Design review: a minibinder against outer membrane protein H

Target, outer membrane protein H from Gammaproteobacteria: MRKTWPLILFLFGWILPISNSCAEGKIGYVDMNALINQSPQILAANQTLTTEFEEQNNRISQQEADLQLLENTISKEGNFMTPDKLLELQERTRILDRQVRRAKEDMKDSITIRNSQLVDDVQNKIKTVVAEYAEANGYDAILINAILYANKNIDITDEILQKLRADYSSGE

Starting binder, 76 residues: DEISYDEAIEIFNEAIAQFIKGDPEEAVKLLQRLADNENEEIRSIVKKLASIFLSLLPDDEDSREIKRKLKEIIRR

Predicted complex (target, then binder):
Amino acid sequence: MRKTWPLILFLFGWILPISNSCAEGKIGYVDMNALINQSPQILAANQTLTTEFEEQNNRISQQEADLQLLENTISKEGNFMTPDKLLELQERTRILDRQVRRAKEDMKDSITIRNSQLVDDVQNKIKTVVAEYAEANGYDAILINAILYANKNIDITDEILQKLRADYSSGE
Amino acid sequence: DEISYDEAIEIFNEAIAQFIKGDPEEAVKLLQRLADNENEEIRSIVKKLASIFLSLLPDDEDSREIKRKLKEIIRR
């Protein structure tokens, strides 16, 4: 039935290499918290956050200074004012106090939302870089969730962090 | 001791997270570690963030010492 097929290969003295079977599944691991917290992309995100809120913060700081001045004036000079003047300053103080408290709450809420958006953008960039690295290096899956143990051989966190630094330097 | 650029990035991001989480005292401790960092980019961001934290804190007795520390950071 089988006749000479194997013998033909041997006759040339150079058997073609027996190729290996397909590789077994290759699994990698990344510490996503380390990547987010140590990447230059998160520093850029934080810089964007502080710059976007700088003007609003300056307005609140000025309003707080004005409020403190009114409170000090009433405290130190209130007994020497006419009743009408004292009432006027007390009303201005109450209105400014409410405006300052509302402005602080609004800025805090806006910062919380904006920070979440910027962190999500960094996470999406990291996921893209991890996927590109995994494809280029033959990984079948990359684990990012809590695991009890990861061998250093499967931990690619430092390699991904180096790639993120390179992308940042090139304007990615 | 010297805090490296990579360590400074981590500390700065954690300071923001701690403040948003509602722990301003820990956030300020983290910023204090960066106030004299040799990198001008880091120092600039730290000052801007300290100013924002200062504005967001309530005007009460519990925040007085935290606000004093933030003002010190801003003045550097």

The site is mostly helical. Binder helix 1 lies along target N37 to N46 and also reaches target N115 and R165. Binder helix 3 follows the target from L43 to S61 and ends against target K104, M107 and K108. Every structure and every effect on binding described here is computed, not measured.

1. The first variant combines I9->F, F12->Y and L56->R. Binder I9 rests against target Q38, S39 and L43, F12 against target N46, and L56 against target M107 and K108. The predicted effect is a large reduction in binding, and no reliable bound arrangement emerges. Crowding at position 9 or a positive charge near target K108 could be responsible, but the three mutations cannot be separated.

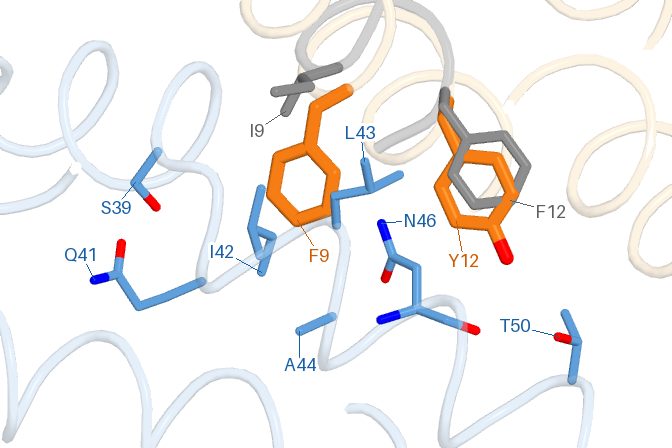
I9->F and F12->Y are overlaid on the earlier pose, with old side chains gray, new ones orange, and target residues including S39, L43 and N46 blue. Each close-up shows one of several predicted models, with close polar atoms joined by dashes; only those that persist from model to model count as bonds in the text.

2. S55->W replaces a serine that hydrogen-bonds to target N57 and S61 and has a backbone bond with target K104. The predicted call is much weaker binding. The variant cannot be placed with confidence, probably because an indole is too large for this polar spot.

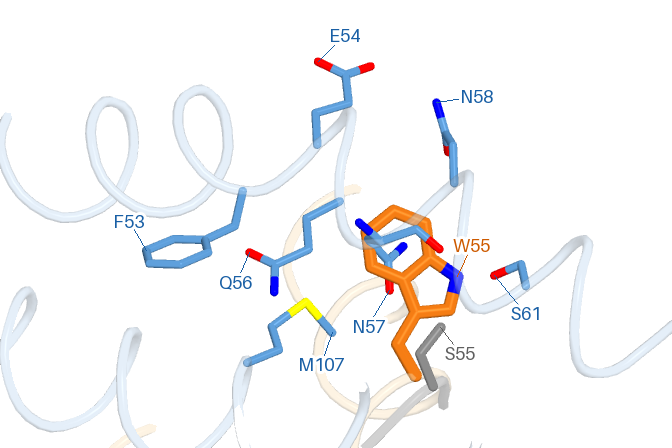
S55->W is overlaid on the earlier pose near target F53, N57 and S61.

3. Y5->R changes a helix 1 residue that leans on target L43. The mutation should make binding weaker. The modelled complex is uncertain, but a charged arginine is plausibly a poorer cover for leucine than an aromatic ring.

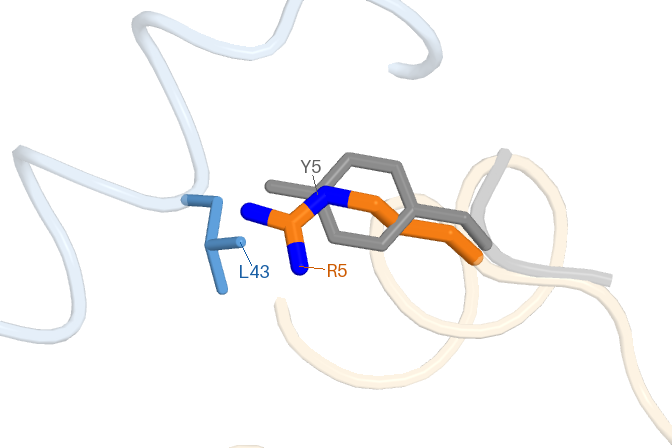
Y5->R is shown beside target L43.

4. D59->N neutralizes a loop residue that only grazes target K104. Against the starting binder, the variant wins on predicted affinity and becomes the working design. N59 hydrogen-bonds to target E64, while binder I42 loses contact with target L43. Removing a negative charge near that glutamate probably helps.

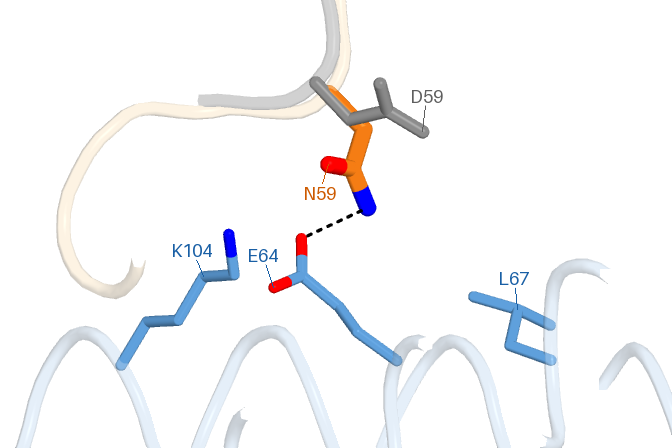
D59->N is shown with target E64, L67 and K104.

5. N13->R alters a helix 1 residue that hydrogen-bonds to target N37 and touches target I42. Modelled binding is far weaker than in the working design. Arginine touches both residues but makes no hydrogen bond, and binder N59 loses its bond to target E64. The short amide seems to supply a geometry that the longer side chain cannot.

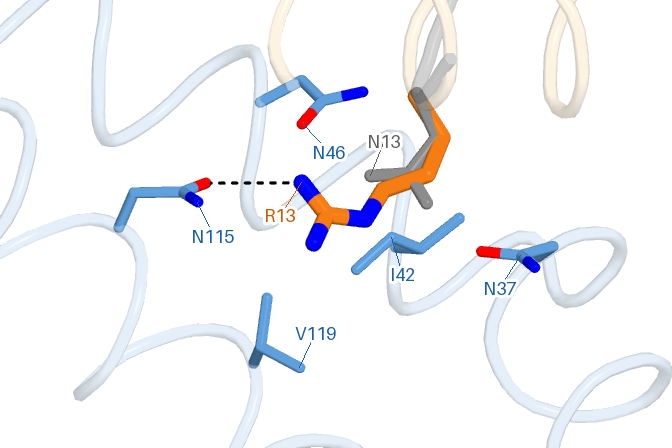
N13->R is shown with target N37, I42 and N46.

6. I45->T puts a hydroxyl on helix 3, where isoleucine meets target L43 and Q47. The variant is expected to bind more strongly than the working design, and the mutation is kept. T45 gives up target L43 but touches and hydrogen-bonds to target Q47, suggesting that a polar partner suits this glutamine.

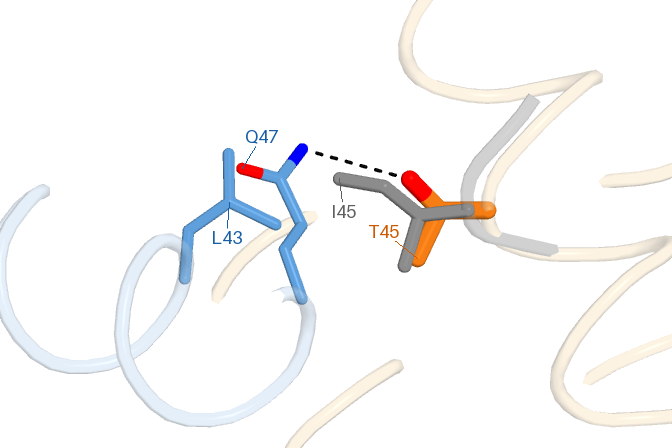
I45->T is shown with target L43 and Q47.

7. I20->L reshapes a helix 1 side chain lying against target T112 and N115. Its computed effect is to improve binding, so it is carried forward. L20 retains target N115 and trades T112 for I111, probably a better hydrophobic match. Leucine also tends to favor helices more than isoleucine does.

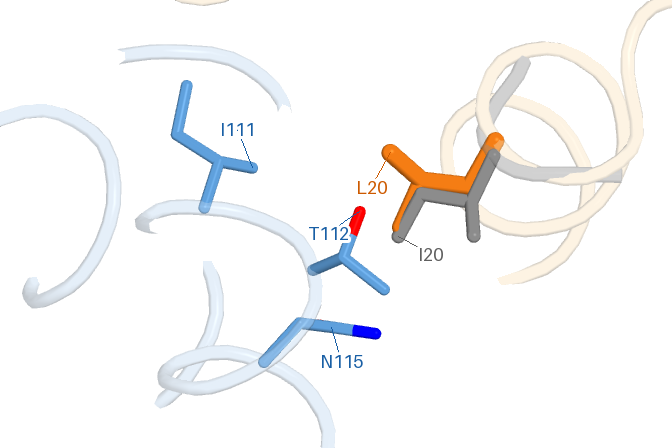
I20->L is shown with target I111, T112 and N115.

8. E41->Q, L49->K and L57->Q come together. On helix 3, E41 hydrogen-bonds to target Q47 and L49 touches target T50, while loop residue L57 has a backbone bond with target K104. The prediction is sharply reduced binding. Q41 scarcely reaches target Q47, K49 hydrogen-bonds to target T50, and Q57 keeps the backbone bond. Binder N59 gains a bond to target K104, but binder T45 loses its bond to target Q47, and helix 1 sheds contacts with target S39 and L43. A looser hold on Q47 or a partly buried lysine may explain the result, though no mutation is isolated.

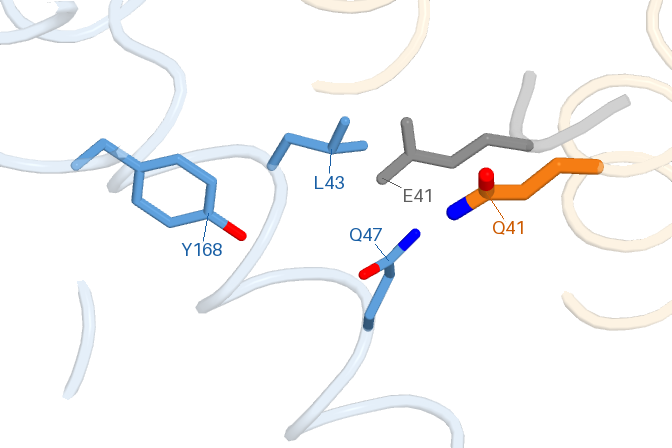
E41->Q is shown with target L43, Q47 and Y168.

9. I52->V removes one carbon from a helix 3 residue seated against target T50 and N57. This should make binding much weaker. Valine only brushes target N57, M107 and I111, so the full reach of isoleucine appears necessary to fill this space.

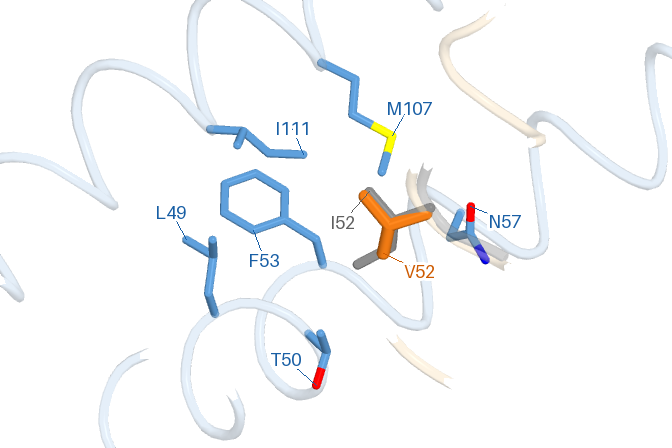
I52->V is shown with target T50, N57, M107 and I111.

10. K48->E reverses the charge of a helix 3 residue touching target T50. Against the working design, the variant loses heavily on predicted affinity. E48 keeps that contact and even adds a hydrogen bond to it, so the contacts do not explain the loss. Repulsion is plausible, since K48 forms a salt bridge with target E54 in the starting complex.

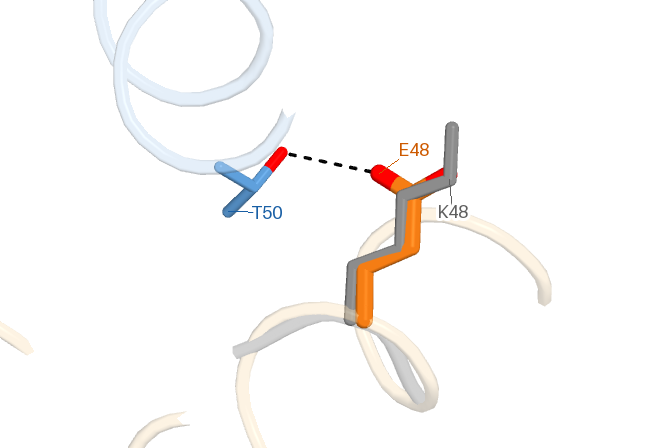
K48->E is shown beside target T50.

11. I66->T changes a helix 4 residue with no consistent target contact. Modelled binding is about as strong as in the working design, which stays unchanged. Threonine makes no consistent contact either. Binder E10 loses its hydrogen bond and packing with target Q38, apparently at little cost.

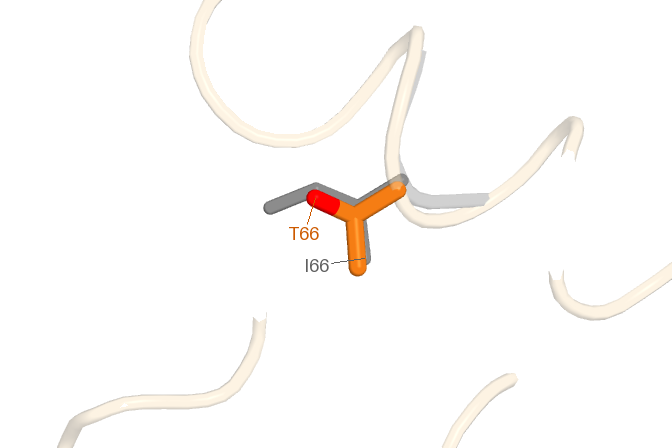
I66->T is shown with no target residue close enough to draw.

12. I9->T makes the helix 1 residue against target Q38, S39 and L43 smaller and more polar. The variant is expected to bind far more weakly than the working design. T9 holds only target L43, and binder E10 again lets go of target Q38. Variant 11 tolerates that second change, so lost packing at position 9 is the likelier cause.

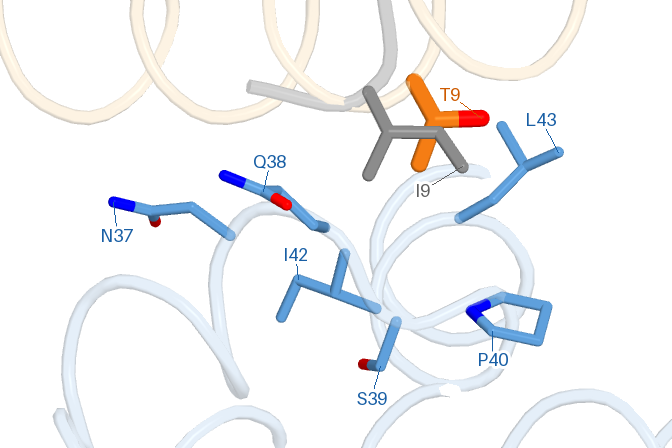
I9->T is shown with target Q38, S39 and L43.

13. L56->V shortens a helix 3 side chain touching target M107, K108 and I111. It does essentially nothing to predicted binding and is not kept. V56 loses target I111, and binder E10 and I52 lose target Q38 and N57, respectively. New contacts from binder L20, I52 and S55 to target T112, M107 and I60 may compensate.

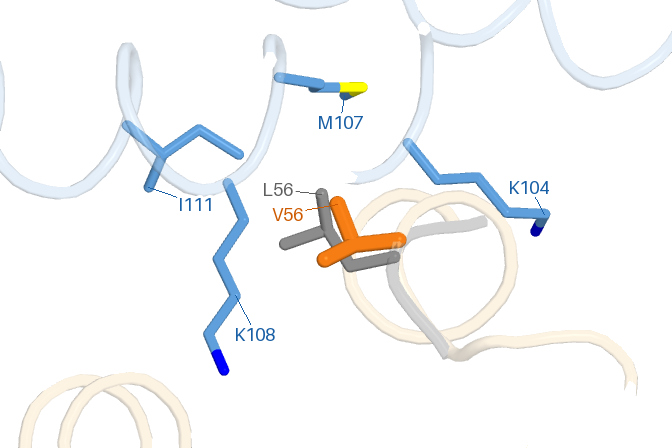
L56->V is shown with target M107, K108 and I111.

14. F12->Q, S51->D and S55->T span both contact helices. At this point F12 touches target L43, both serines hydrogen-bond to target N57, and S55 also bonds to target S61 and, through the backbone, K104. The predicted call is enhanced binding, and all three enter the working design. Q12 hydrogen-bonds to target N46, while D51 and T55 keep the bonds to target N57. T55 also retains target K104, drops S61 and packs against target N57 and I60. Elsewhere, binder E41 gains target L43 and a bond to Y168, binder D6 gains target Q38, and binder I9 loses target L43. Added polar pairing and closer packing may both contribute, but no single mutation can be credited.

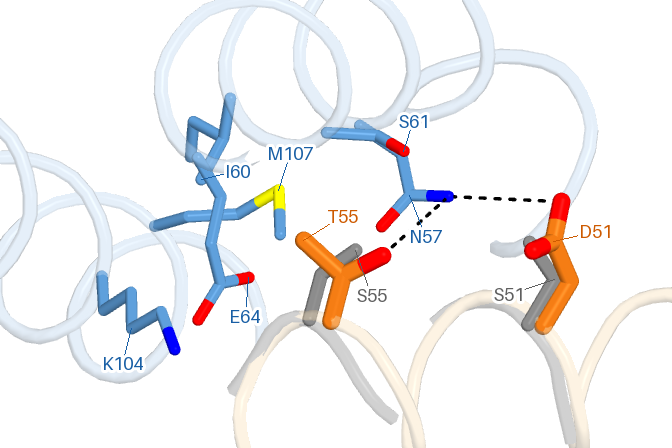
S55->T and S51->D are shown with target N57, I60, S61 and K104.

15. I16->V trims a helix 1 residue resting on target N46. Binding should be little different, and the working design keeps isoleucine. Valine only skims target N46 and N115. Among other shifts, binder N13 gains a bond to target N46 and binder I9 picks up target P40 and L43, which may offset the lost packing.

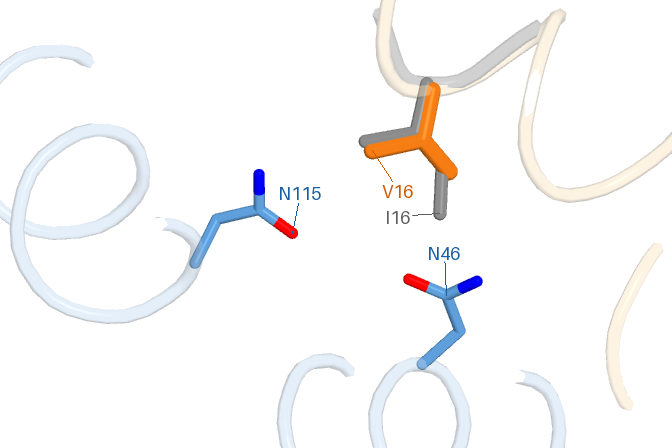
I16->V is shown with target N46 and N115.

16. T45->H enlarges a residue that now lies against target N46 and Q47. The variant ties with the working design on predicted affinity, so threonine stays. Histidine keeps both contacts and adds target L43, while other contacts are both gained and lost. The position seems to accept polar side chains of different sizes.

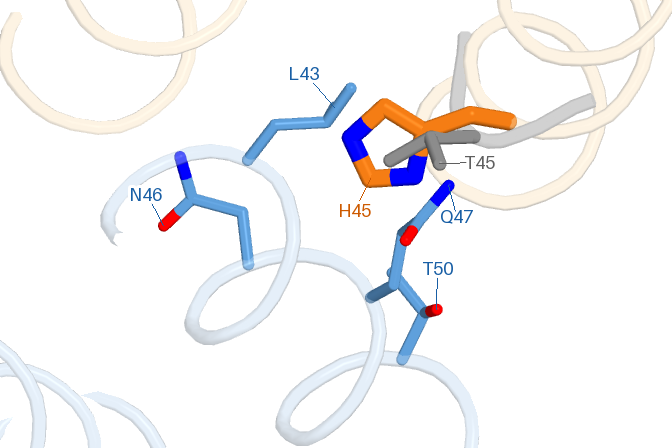
T45->H is shown with target L43, N46 and Q47.

17. V28->T adds a hydroxyl on helix 2, at a position without lasting target contact. Binding is expected to be on par with the working design, and the mutation is not kept. T28 likewise stays off the target, which probably explains the tie, although binder N59 regains its bond to target E64.

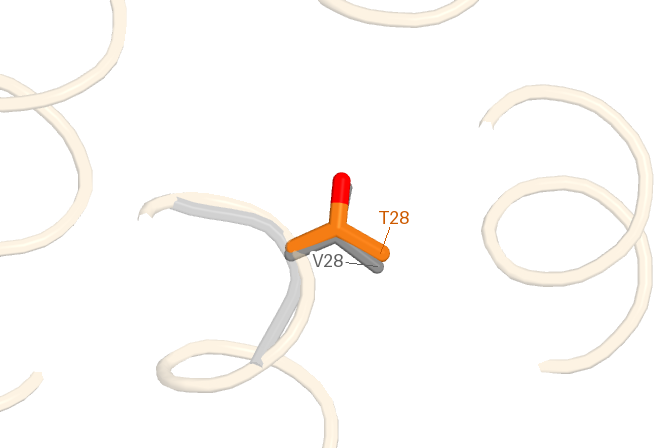
V28->T is shown with no target residue within drawing range.

The best design is variant 14, which carries F12->Q, I20->L, I45->T, S51->D, S55->T and D59->N. It is predicted to bind far better than the starting binder, and its interface is modelled with confidence.

Final sequence: DEISYDEAIEIQNEAIAQFLKGDPEEAVKLLQRLADNENEEIRSTVKKLADIFLTLLPNDEDSREIKRKLKEIIRR

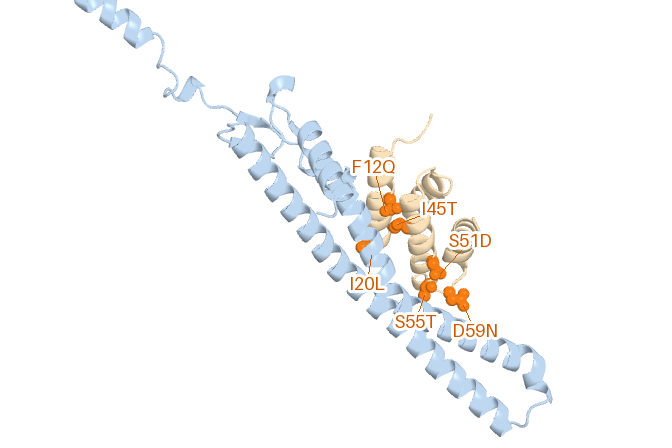
The whole final complex shows the target in pale blue and the binder in pale orange, with side chains that differ from the start as orange spheres.

The predictions favor a binder that meets this target with closely fitted aliphatic side chains among hydrogen-bonding ones. On binder helix 1, that means isoleucine at 9 against target Q38 and S39, asparagine at 13 for target N37, and leucine at 20 against target I111. Binder D6 pairs with target R165 in both the starting and final models, though it is untested.

On binder helix 3, the predictions favor isoleucine at 52, lysine over glutamate at 48, and threonine or histidine at 45 beside target Q47. In the following loop, they prefer asparagine to aspartate at 59, even though its bond to target E64 is absent from the final model. Binder Q12, D51 and T55 are supported only as a set. Positions 16 and 56 tolerate valine, and 28 and 66 tolerate threonine.

The predictions argue against threonine at binder position 9, valine at 52, arginine at 5 or 13, glutamate at 48 and tryptophan at 55. They also disfavor the combinations in variants 1 and 8, without showing which of those mutations does the harm.